# Mutating a minibinder against a Cro/CI family regulator from Laribacter hongkongensis

Target sequence: MDKAYLLATFGGVTKTARALDIRPASVSGWGSVIPDSALGRLCRMYPAIAIGWMERRGVAACHDGQPPTS

Starting binder, 93 residues: SSEERAAVNALAAEFLPGASDEFAQAALDVIFGLFDDGDDEDEEARVRDAARRLYPISRELTIRFLRRLREHLRASGRTENARIVREILRELQ

A model of the two together, with the target as the first chain:
């Protein structure tokens, strides 16, 4: 997932950090592609946004055979 | 807040399936701009700009989206932001 797209979605680094309940320094430290742990957090906290994003981008962010977890 | 997150997810579930990247980005920009507790004085101008980006993509979908957004804002007690959306709706209609 493109970091720029995620930041545009939430309105910047600080707002993204608040939305995902992580430190702004973590967001600032990401490269141009967000880490898998951040994508997982997005899927848990904002599932409708994550699903819509994956459909539009055609990204297989959830791997085939992903086990069900609580 | 969990209530705010629930409203955001409800709007996203209704309007983001099948949406273009352009529509989805602008719609989410409006959503997070109006549910954030920020006091940015430019926030109304940003919301209007995002609505103007939505409108040429789909006039009907934009009006429906803004009406639903206003309902969620009113239910969340965000009456000033709901008024901003009403004014935008009036301008677009």
């Amino acid at each position: 997932m493109d970091k720029a797209y995620l930041l545009a979605t939430f309105g910047g680094v600080t707002k993204t950090a608040r939305a995902l309940d992580i430190r702004p320094a973590s967001v600032s430290g990401w490269g141009s592609v967000i880490p898998d742990s951040a994508l997982g957090r997005l899927c848990r906290m904002y599932p409708a946004i994550a699903i819509g994003w994956m459909e539009r981008r055609g990204v297989a962010a959830c791997h085939d055979g992903q086990p069900p977890t609580s | 807040s969990s209530e705010e997150r629930a409203a955001v997810n409800a709007l996203a579930a209704e309007f983001l399936p099948g949406a273009s990247d352009e529509f989805a980005q602008a719609a989410l920009d409006v959503i997070f701009g109006l549910f954030d507790d920020g006091d940015d004085e430019d926030e109304e101008a940003r919301v209007r700009d995002a609505a103007r980006r939505l409108y040429p993509i789909s006039r009907e979908l934009t009006i429906r989206f803004l009406r639903r957004l206003r309902e969620h804002l009113r239910a969340s007690g965000r009456t000033e932001n709901a008024r901003i959306v009403r004014e935008i709706l009036r301008e677009l209609q």

The site on this transcriptional regulator was mostly helical. It offered nonpolar surface at target Phe10, Tyr46, Ala48 and Ile49, with target Tyr5 and Thr9 alongside and positive charge at target Lys15, Arg18, Arg56 and Arg57. The binder faced it mainly with helices 1 and 2.

Nothing was measured in a lab: every structure and outcome here was computed. Each trial mutated the current lead, meaning the best design so far, and was compared with it. Residues belong to the binder unless marked as the target's.

## Trial 1: Asp21→Glu/Asp29→Gln/Gly33→Ala/Glu43→Asp

In helix 2, Asp21 formed salt bridges with target Arg56 and Arg57, Asp29 grazed target Thr9, and Gly33 had no steady partner. Glu43, in helix 3, brushed target Lys15. What this set did to predicted binding was strengthen it greatly, and it became the current lead.

Glu21 kept the bridge to target Arg56 and hydrogen-bonded to target Tyr5, packing against both. Gln29 hydrogen-bonded to the backbone of target Ala8, Asp43 bridged to target Lys15, and Ala33 stayed clear. Better-matched side-chain lengths probably helped, though no single mutation could be credited.

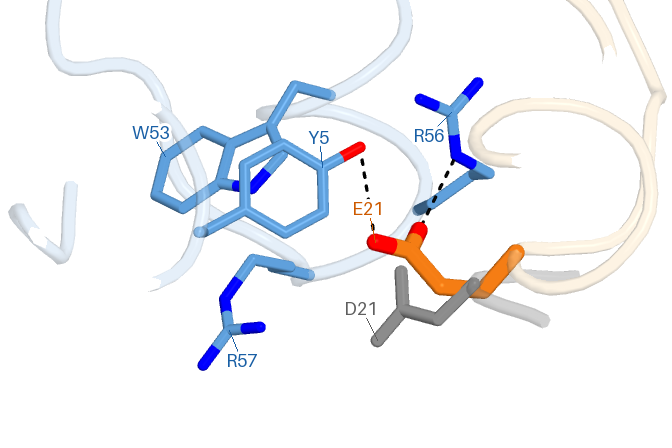
Asp21→Glu near target Tyr5, Arg56 and Arg57, with the old side chain gray, the new one orange and target residues blue. Only one of the repeated predictions is pictured each time, with dashes for its possible hydrogen bonds; a bond that most other predictions lack is treated as absent in the text.

## Trial 2: Ala24→Val/Asp36→Ser

Ala24, in helix 2, rested against target Arg56, and the loop residue Asp36 paired with target Arg18. Checked in silico, the pair looked like a wash, so the lead stayed.

Val24 and Ser36 made only glancing contacts. The salt bridge to target Arg18 seemed dispensable here, perhaps because water competes well for exposed charges.

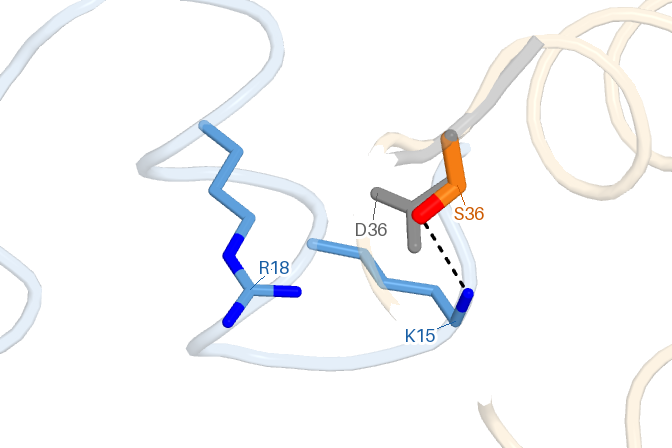
Asp36→Ser beside target Lys15 and Arg18.

## Trial 3: Leu16→Met/Asp37→Asn

Leu16, in helix 1, lay against target Ile49, while Asp37 in the loop skimmed target Arg18. These mutations were expected to leave binding about as it was, and were not kept.

Met16 touched target Ile49 and Gly52, and the backbones of Met16 and Ala19 hydrogen-bonded to target Arg56. Asn37 had no steady contact. Methionine was plausibly just an equivalent stand-in for leucine.

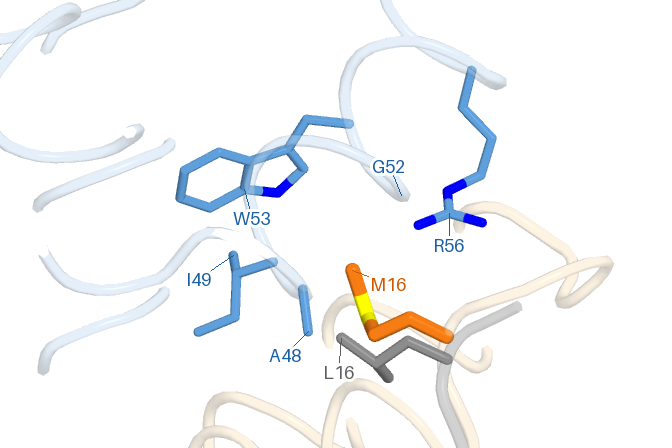
Leu16→Met near target Ile49, Gly52 and Arg56.

## Trial 4: Asn9→Ser/Arg46→Phe

Asn9, in helix 1, hydrogen-bonded to the backbone of target Met45 and packed against target Tyr46 and Pro47. Arg46, in helix 3, sat near the like-charged target Lys15. After these mutations, the binder showed a large loss in predicted affinity, and they were dropped.

No reliable bound structure emerged. Serine may have been too short to reach the target backbone, although Phe46 could also have contributed.

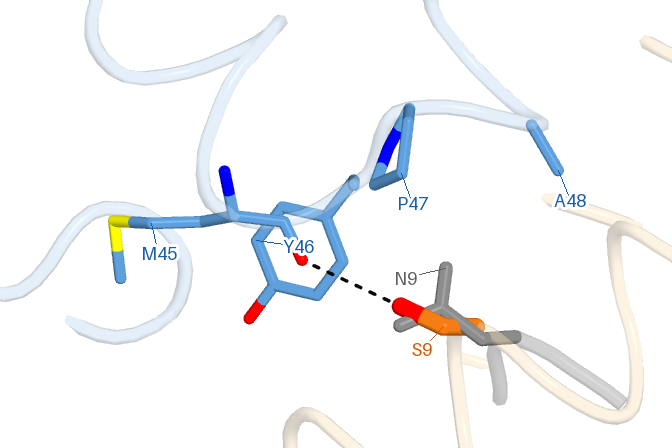
Asn9→Ser beside target Met45, Tyr46 and Pro47.

## Trial 5: Asn9→Phe/Gln25→Ile/Gln29→Ala/Asp37→Tyr

Asn9 and Gln29 both hydrogen-bonded to target backbone, Gln25 in helix 2 leaned on target Tyr5, and Asp37 grazed target Arg18. The computed effect was to weaken binding severely, leaving the lead unchanged.

The complex could not be modelled with confidence. Neither phenylalanine nor alanine can make an amide's side-chain hydrogen bonds, so two anchors were probably lost together.

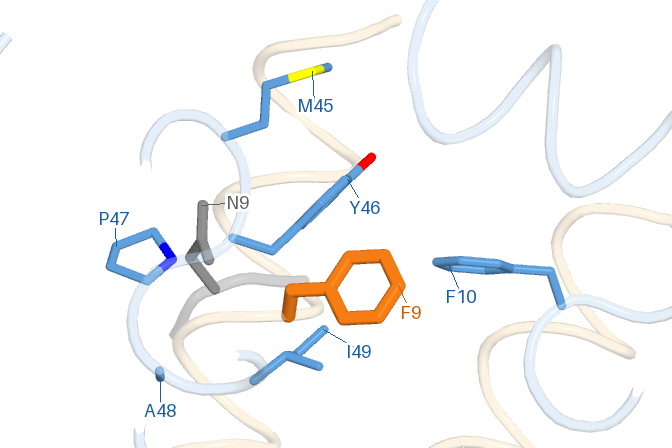
Asn9→Phe laid onto the earlier design's pose, near target Met45, Tyr46 and Pro47.

## Trial 6: Arg5→Pro/Val8→Ile

Both helix 1 residues packed against target Tyr46, and Arg5 also reached target Met45. In silico, this looked like a major upgrade, and it became the current lead.

Pro5 and Ile8 both sat on target Tyr46, and Glu21 picked up packing with target Arg57. Isoleucine's extra carbon may have covered the ring better, while losing arginine may have suited a positively charged site. Proline is also often tolerated near the start of a helix.

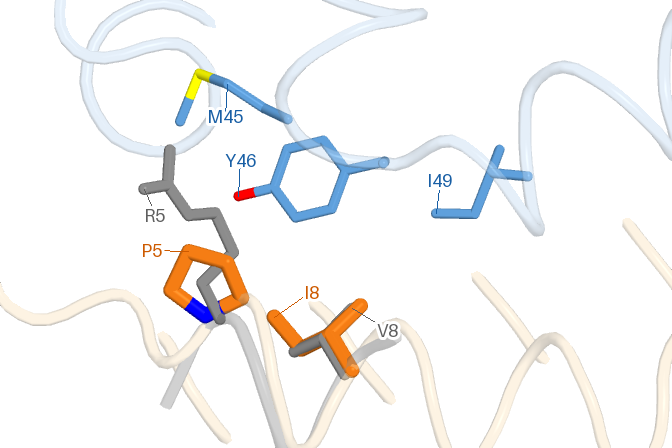
Arg5→Pro/Val8→Ile near target Met45 and Tyr46.

## Trial 7: Ile8→Phe/Ala19→Gly

Ile8 rested on target Tyr46, and Ala19, in a loop, lightly touched target Arg56. The pair was expected to weaken binding sharply and was discarded.

There was no trustworthy pose to inspect. Phenylalanine may have been too bulky where valine and isoleucine fitted, or glycine may have loosened the turn into helix 2.

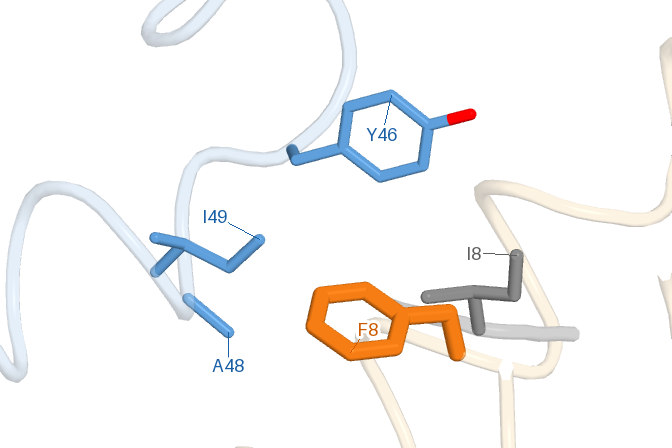
Ile8→Phe near target Tyr46, Ala48 and Ile49.

## Trial 8: Ser1→Arg/Asp36→Lys

Ser1, at the N-terminus, had no steady contact, whereas Asp36 now bridged to target Lys15 and Arg18. With these mutations, modelled affinity fell far below that of the current lead, which stayed.

No convincing complex formed. Since neutral serine had been tolerated at position 36, the likely problem was placing a positive charge against two others.

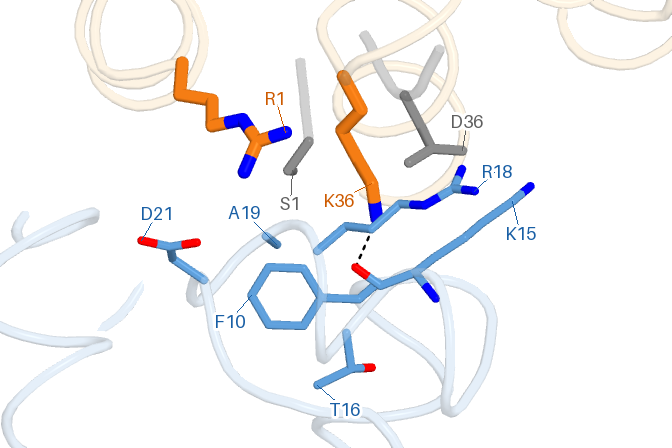
Ser1→Arg/Asp36→Lys, with target Lys15, Arg18 and Ala19 among the residues drawn.

## Trial 9: Glu3→Trp/Phe32→Ile

Glu3, in helix 1, made no lasting contact. Phe32, in helix 2, nestled among target Phe10, Ala19, Tyr46 and Ile49. What the pair did to predicted binding was weaken it drastically, so it was set aside.

The binder found no dependable pose. Smaller, branched isoleucine probably could not fill the space the flat ring had occupied, though Trp3 was not tested separately.

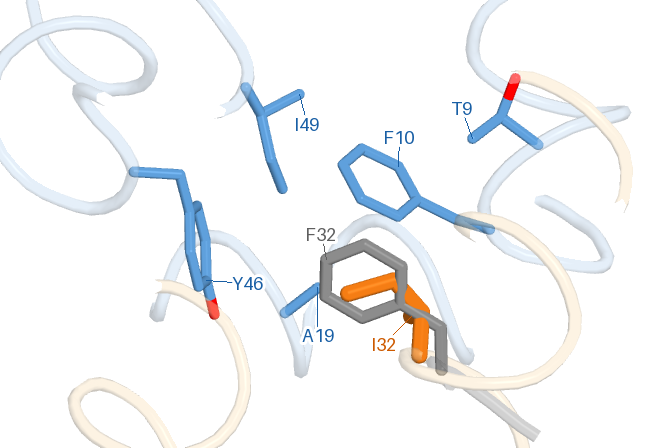
Phe32→Ile laid onto the earlier design's pose, among target Phe10, Ala19, Tyr46 and Ile49.

## Trial 10: Asn9→Leu/Leu28→Met/Gln29→Val/Asp43→Glu

Asn9 hydrogen-bonded to the backbone of target Met45 and Ala48, and Gln29 to that of target Ala8. Leu28, in helix 2, packed against target Thr9 and Ile49, and Asp43 paired with target Lys15. Checked computationally, the set looked like a steep downgrade and was not kept.

The placement was too uncertain to read contacts from. Leucine is close to asparagine in size but nonpolar, so lost hydrogen bonding at positions 9 and 29 was again a reasonable suspect.

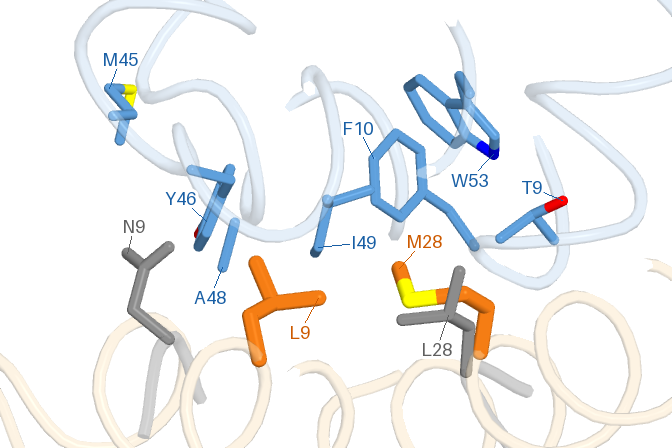
Asn9→Leu/Leu28→Met laid onto the earlier design's pose, near target Thr9, Met45, Ala48 and Ile49.

## Trial 11: Pro56→Arg/Ser76→Val

Neither Pro56 in helix 3 nor Ser76 in helix 4 had a steady contact with the target. The pair was expected to improve binding, and it became the current lead.

The new residues were also off the interface, so contacts did not explain the gain. Replacing a helical proline might have steadied the binder's fold.

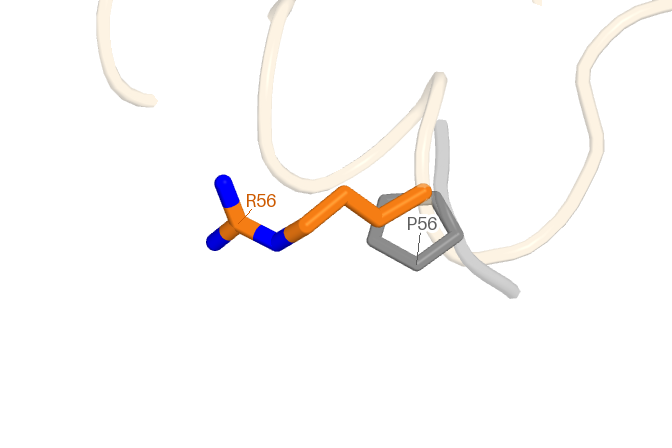
Pro56→Arg in the binder, with no target residue close enough to be drawn.

## Trial 12: Ala12→Ile/Leu16→Tyr

In helix 1, Ala12 sat against target Ala48, and the backbone of Leu16 hydrogen-bonded to target Arg56. After these mutations, predicted affinity dropped heavily, and the lead was unchanged.

No bound arrangement was credible. Both replacements added bulk, which may have held helix 1 away from the target.

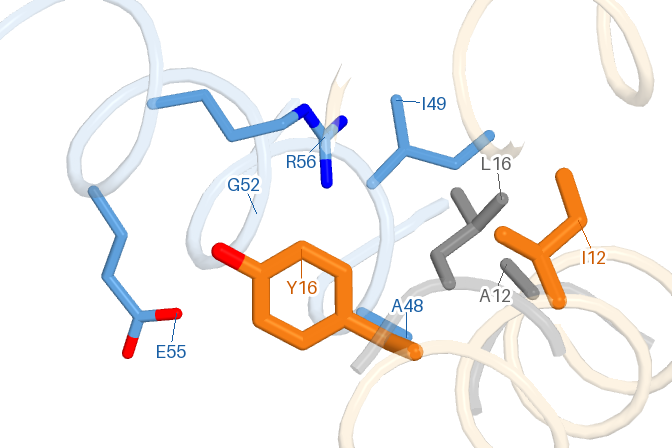
Ala12→Ile/Leu16→Tyr laid onto the earlier design's pose, near target Ala48, Ile49 and Arg56.

## Trial 13: Pro5→Val/Leu28→Asn

Pro5 now only skimmed target Met45 and Tyr46, while Leu28 covered target Thr9 and Ile49. The modelled effect was to weaken binding, and the pair was dropped.

Val5 packed against both its neighbours on the target, but Asn28 kept only target Thr9. Ala12 gained contact with target Ile49, and Leu16 lost its backbone hydrogen bond. A polar amide probably suited that nonpolar spot less well than leucine.

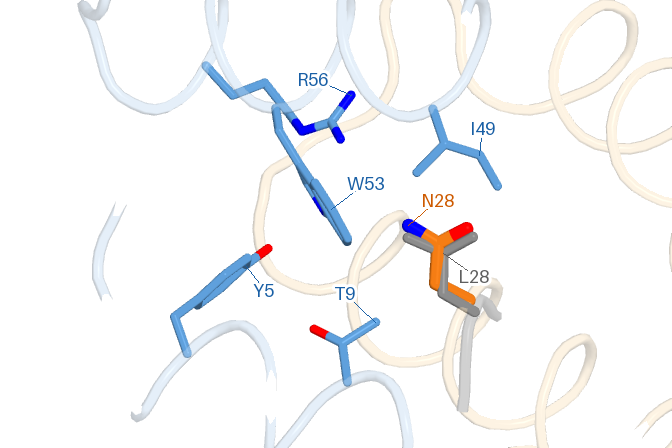
Leu28→Asn near target Thr9 and Ile49.

## Trial 14: Leu16→Glu/Arg46→Met

Leu16 held target Arg56 through its backbone, and Arg46 remained close to target Lys15. In silico, this came out about even, so the lead stayed.

Glu16 bridged to target Arg56 and packed on target Ile49 and Gly52, while Met46 had no steady contact. However, Ala24 lost target Arg56, and Ala12 shifted from target Ala48 to Ile49. These rearrangements may have offset the more favorable charges.

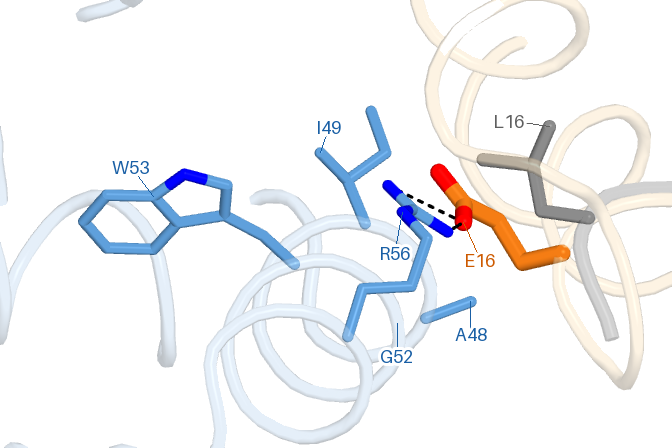
Leu16→Glu near target Ile49, Gly52 and Arg56.

## Trial 15: Gln25→Ser/Gln29→Trp

Gln25 lay against target Tyr5, and Gln29 packed on target Thr9 while hydrogen-bonding to the backbone of target Ala8. The pair was expected to weaken binding greatly and was not carried forward.

Ser25 lost contact, Trp29 merely brushed the surface, and Asp36 lost its bridge to target Lys15. Ala12 and Leu16 gained packing on target Ile49, apparently too little to compensate. Glutamine's slim reach seemed to suit this edge better.

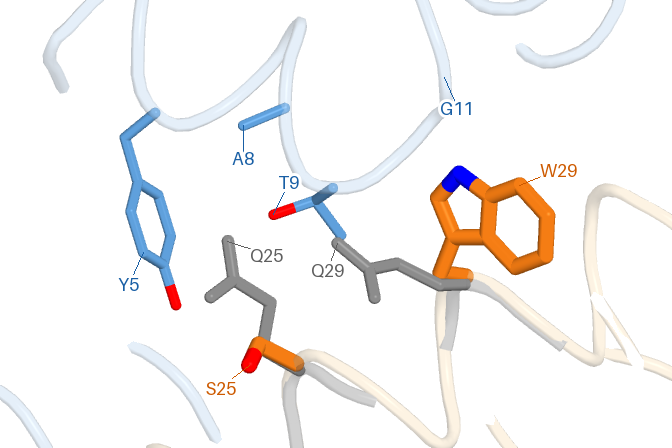
Gln25→Ser/Gln29→Trp near target Tyr5, Ala8 and Thr9.

## Trial 16: Ala13→Val/Leu16→Phe/Glu21→Arg/Asp40→Asn

Ala13 in helix 1 grazed target Ala48, and Asp40 in the loop grazed target Lys15. The Leu16 backbone bonded to target Arg56, and Glu21 engaged target Tyr5, Arg56 and Arg57. After these mutations, computed affinity was far below that of the current lead, which stayed.

Val13, Phe16 and Arg21 made only faint contacts, Asn40 made no steady one, and Ala24 came off target Arg56. Reversing the charge beside the target's arginines was the likeliest cause, though Phe16 may have added to it.

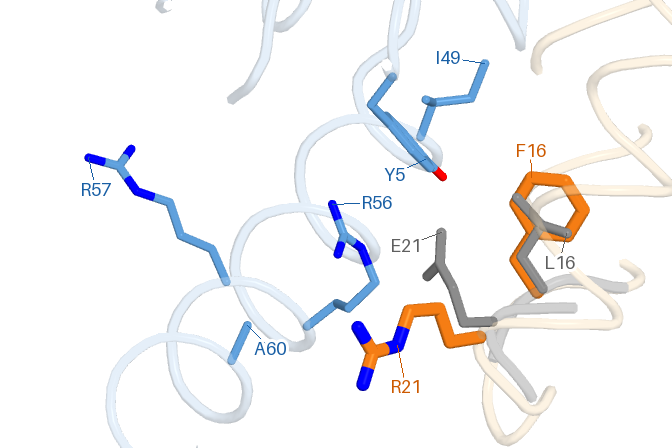
Leu16→Phe/Glu21→Arg near target Tyr5, Ile49, Arg56 and Arg57.

## Trial 17: Ala24→Gly/Gln25→His/Phe32→Trp/Asp36→Ile

Ala24 touched target Arg56, Gln25 touched target Tyr5, Phe32 filled its nonpolar patch, and Asp36 bridged to target Lys15 and Arg18. What the set did to predicted binding was weaken it substantially, and it was discarded.

Yet His25 gained a hydrogen bond to target Thr9, Trp32 kept the ring's partners and added target Thr9, and Ile36 packed against target Lys15, Arg18 and Ala19. The salt bridges at position 36 disappeared, Glu21 stopped packing on target Tyr5, and Gly24 may have destabilized helix 2. The contacts alone did not explain so large a drop.

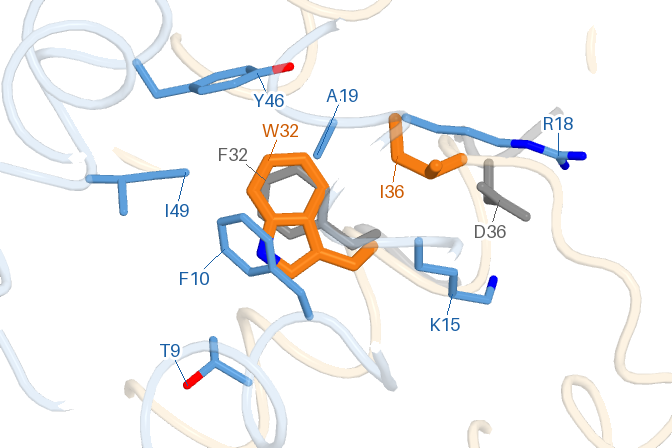
Phe32→Trp/Asp36→Ile near target Phe10, Lys15, Arg18 and Tyr46.

## Trial 18: Gln25→Tyr/Phe32→Val

Gln25 rested on target Tyr5, and Phe32 on target Phe10, Ala19, Tyr46 and Ile49. Checked in silico, the pair looked like a major downgrade and was dropped.

No reliable complex was obtained. Like isoleucine, valine probably underfilled the phenylalanine's site, although Tyr25 may also have fitted poorly.

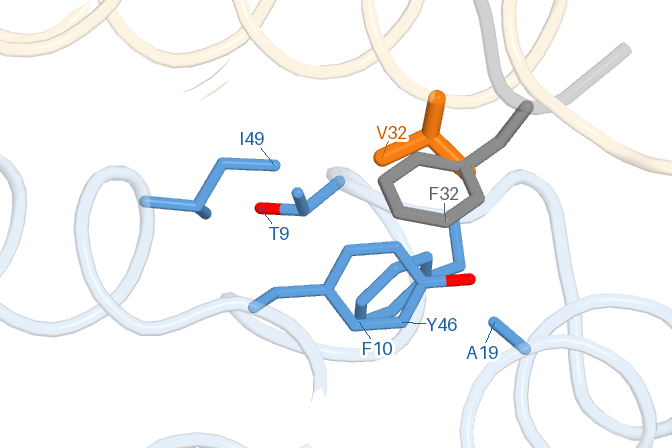
Phe32→Val among target Phe10, Ala19, Tyr46 and Ile49.

## The best design

The best design came from trial 11 and carried Arg5→Pro/Val8→Ile/Asp21→Glu/Asp29→Gln/Gly33→Ala/Glu43→Asp/Pro56→Arg/Ser76→Val. It was predicted to bind far better than the starting binder, with a confidently modelled interface.

Final sequence: SSEEPAAINALAAEFLPGASEEFAQAALQVIFALFDDGDDEDDEARVRDAARRLYRISRELTIRFLRRLREHLRAVGRTENARIVREILRELQ

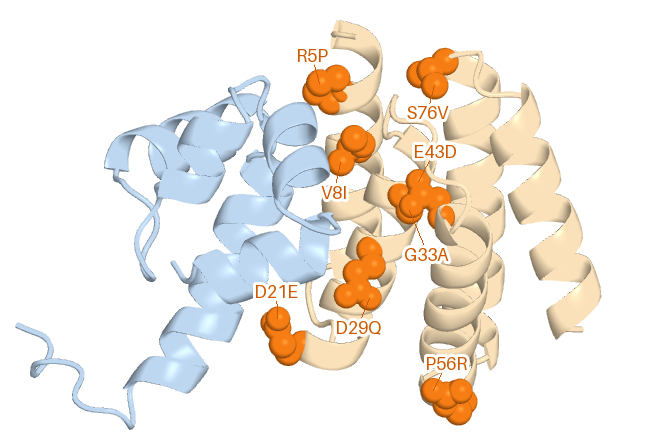
The whole final complex, with the target pale blue, the binder pale orange and side chains that differ from the start as orange spheres.

## What this target wants from a binder

Because mutations came in groups, these preferences are inferences. The predictions favored a closely fitted nonpolar centre: Phe32 among target Phe10, Ala19, Tyr46 and Ile49, Leu28 on target Thr9 and Ile49, Ile8 on target Tyr46, and a small Ala12 against target Ala48.

Around it, they favored amides, with Asn9 and Gln29 hydrogen-bonding to target backbone and Gln25 lying on target Tyr5. Acids suited the positive flanks, with Glu21 at target Tyr5 and Arg56, and Asp36 and Asp43 at target Lys15 and Arg18. Position 36 also tolerated serine, and position 16 accepted leucine, methionine or glutamate.

The predictions disfavored designs with positive charge at 21 or 36, aromatics at 8 or 16, extra bulk at 12, a polar residue at 28, or any tested replacement of Asn9, Gln25, Gln29 or Phe32. Extra contacts alone did not ensure better predicted binding.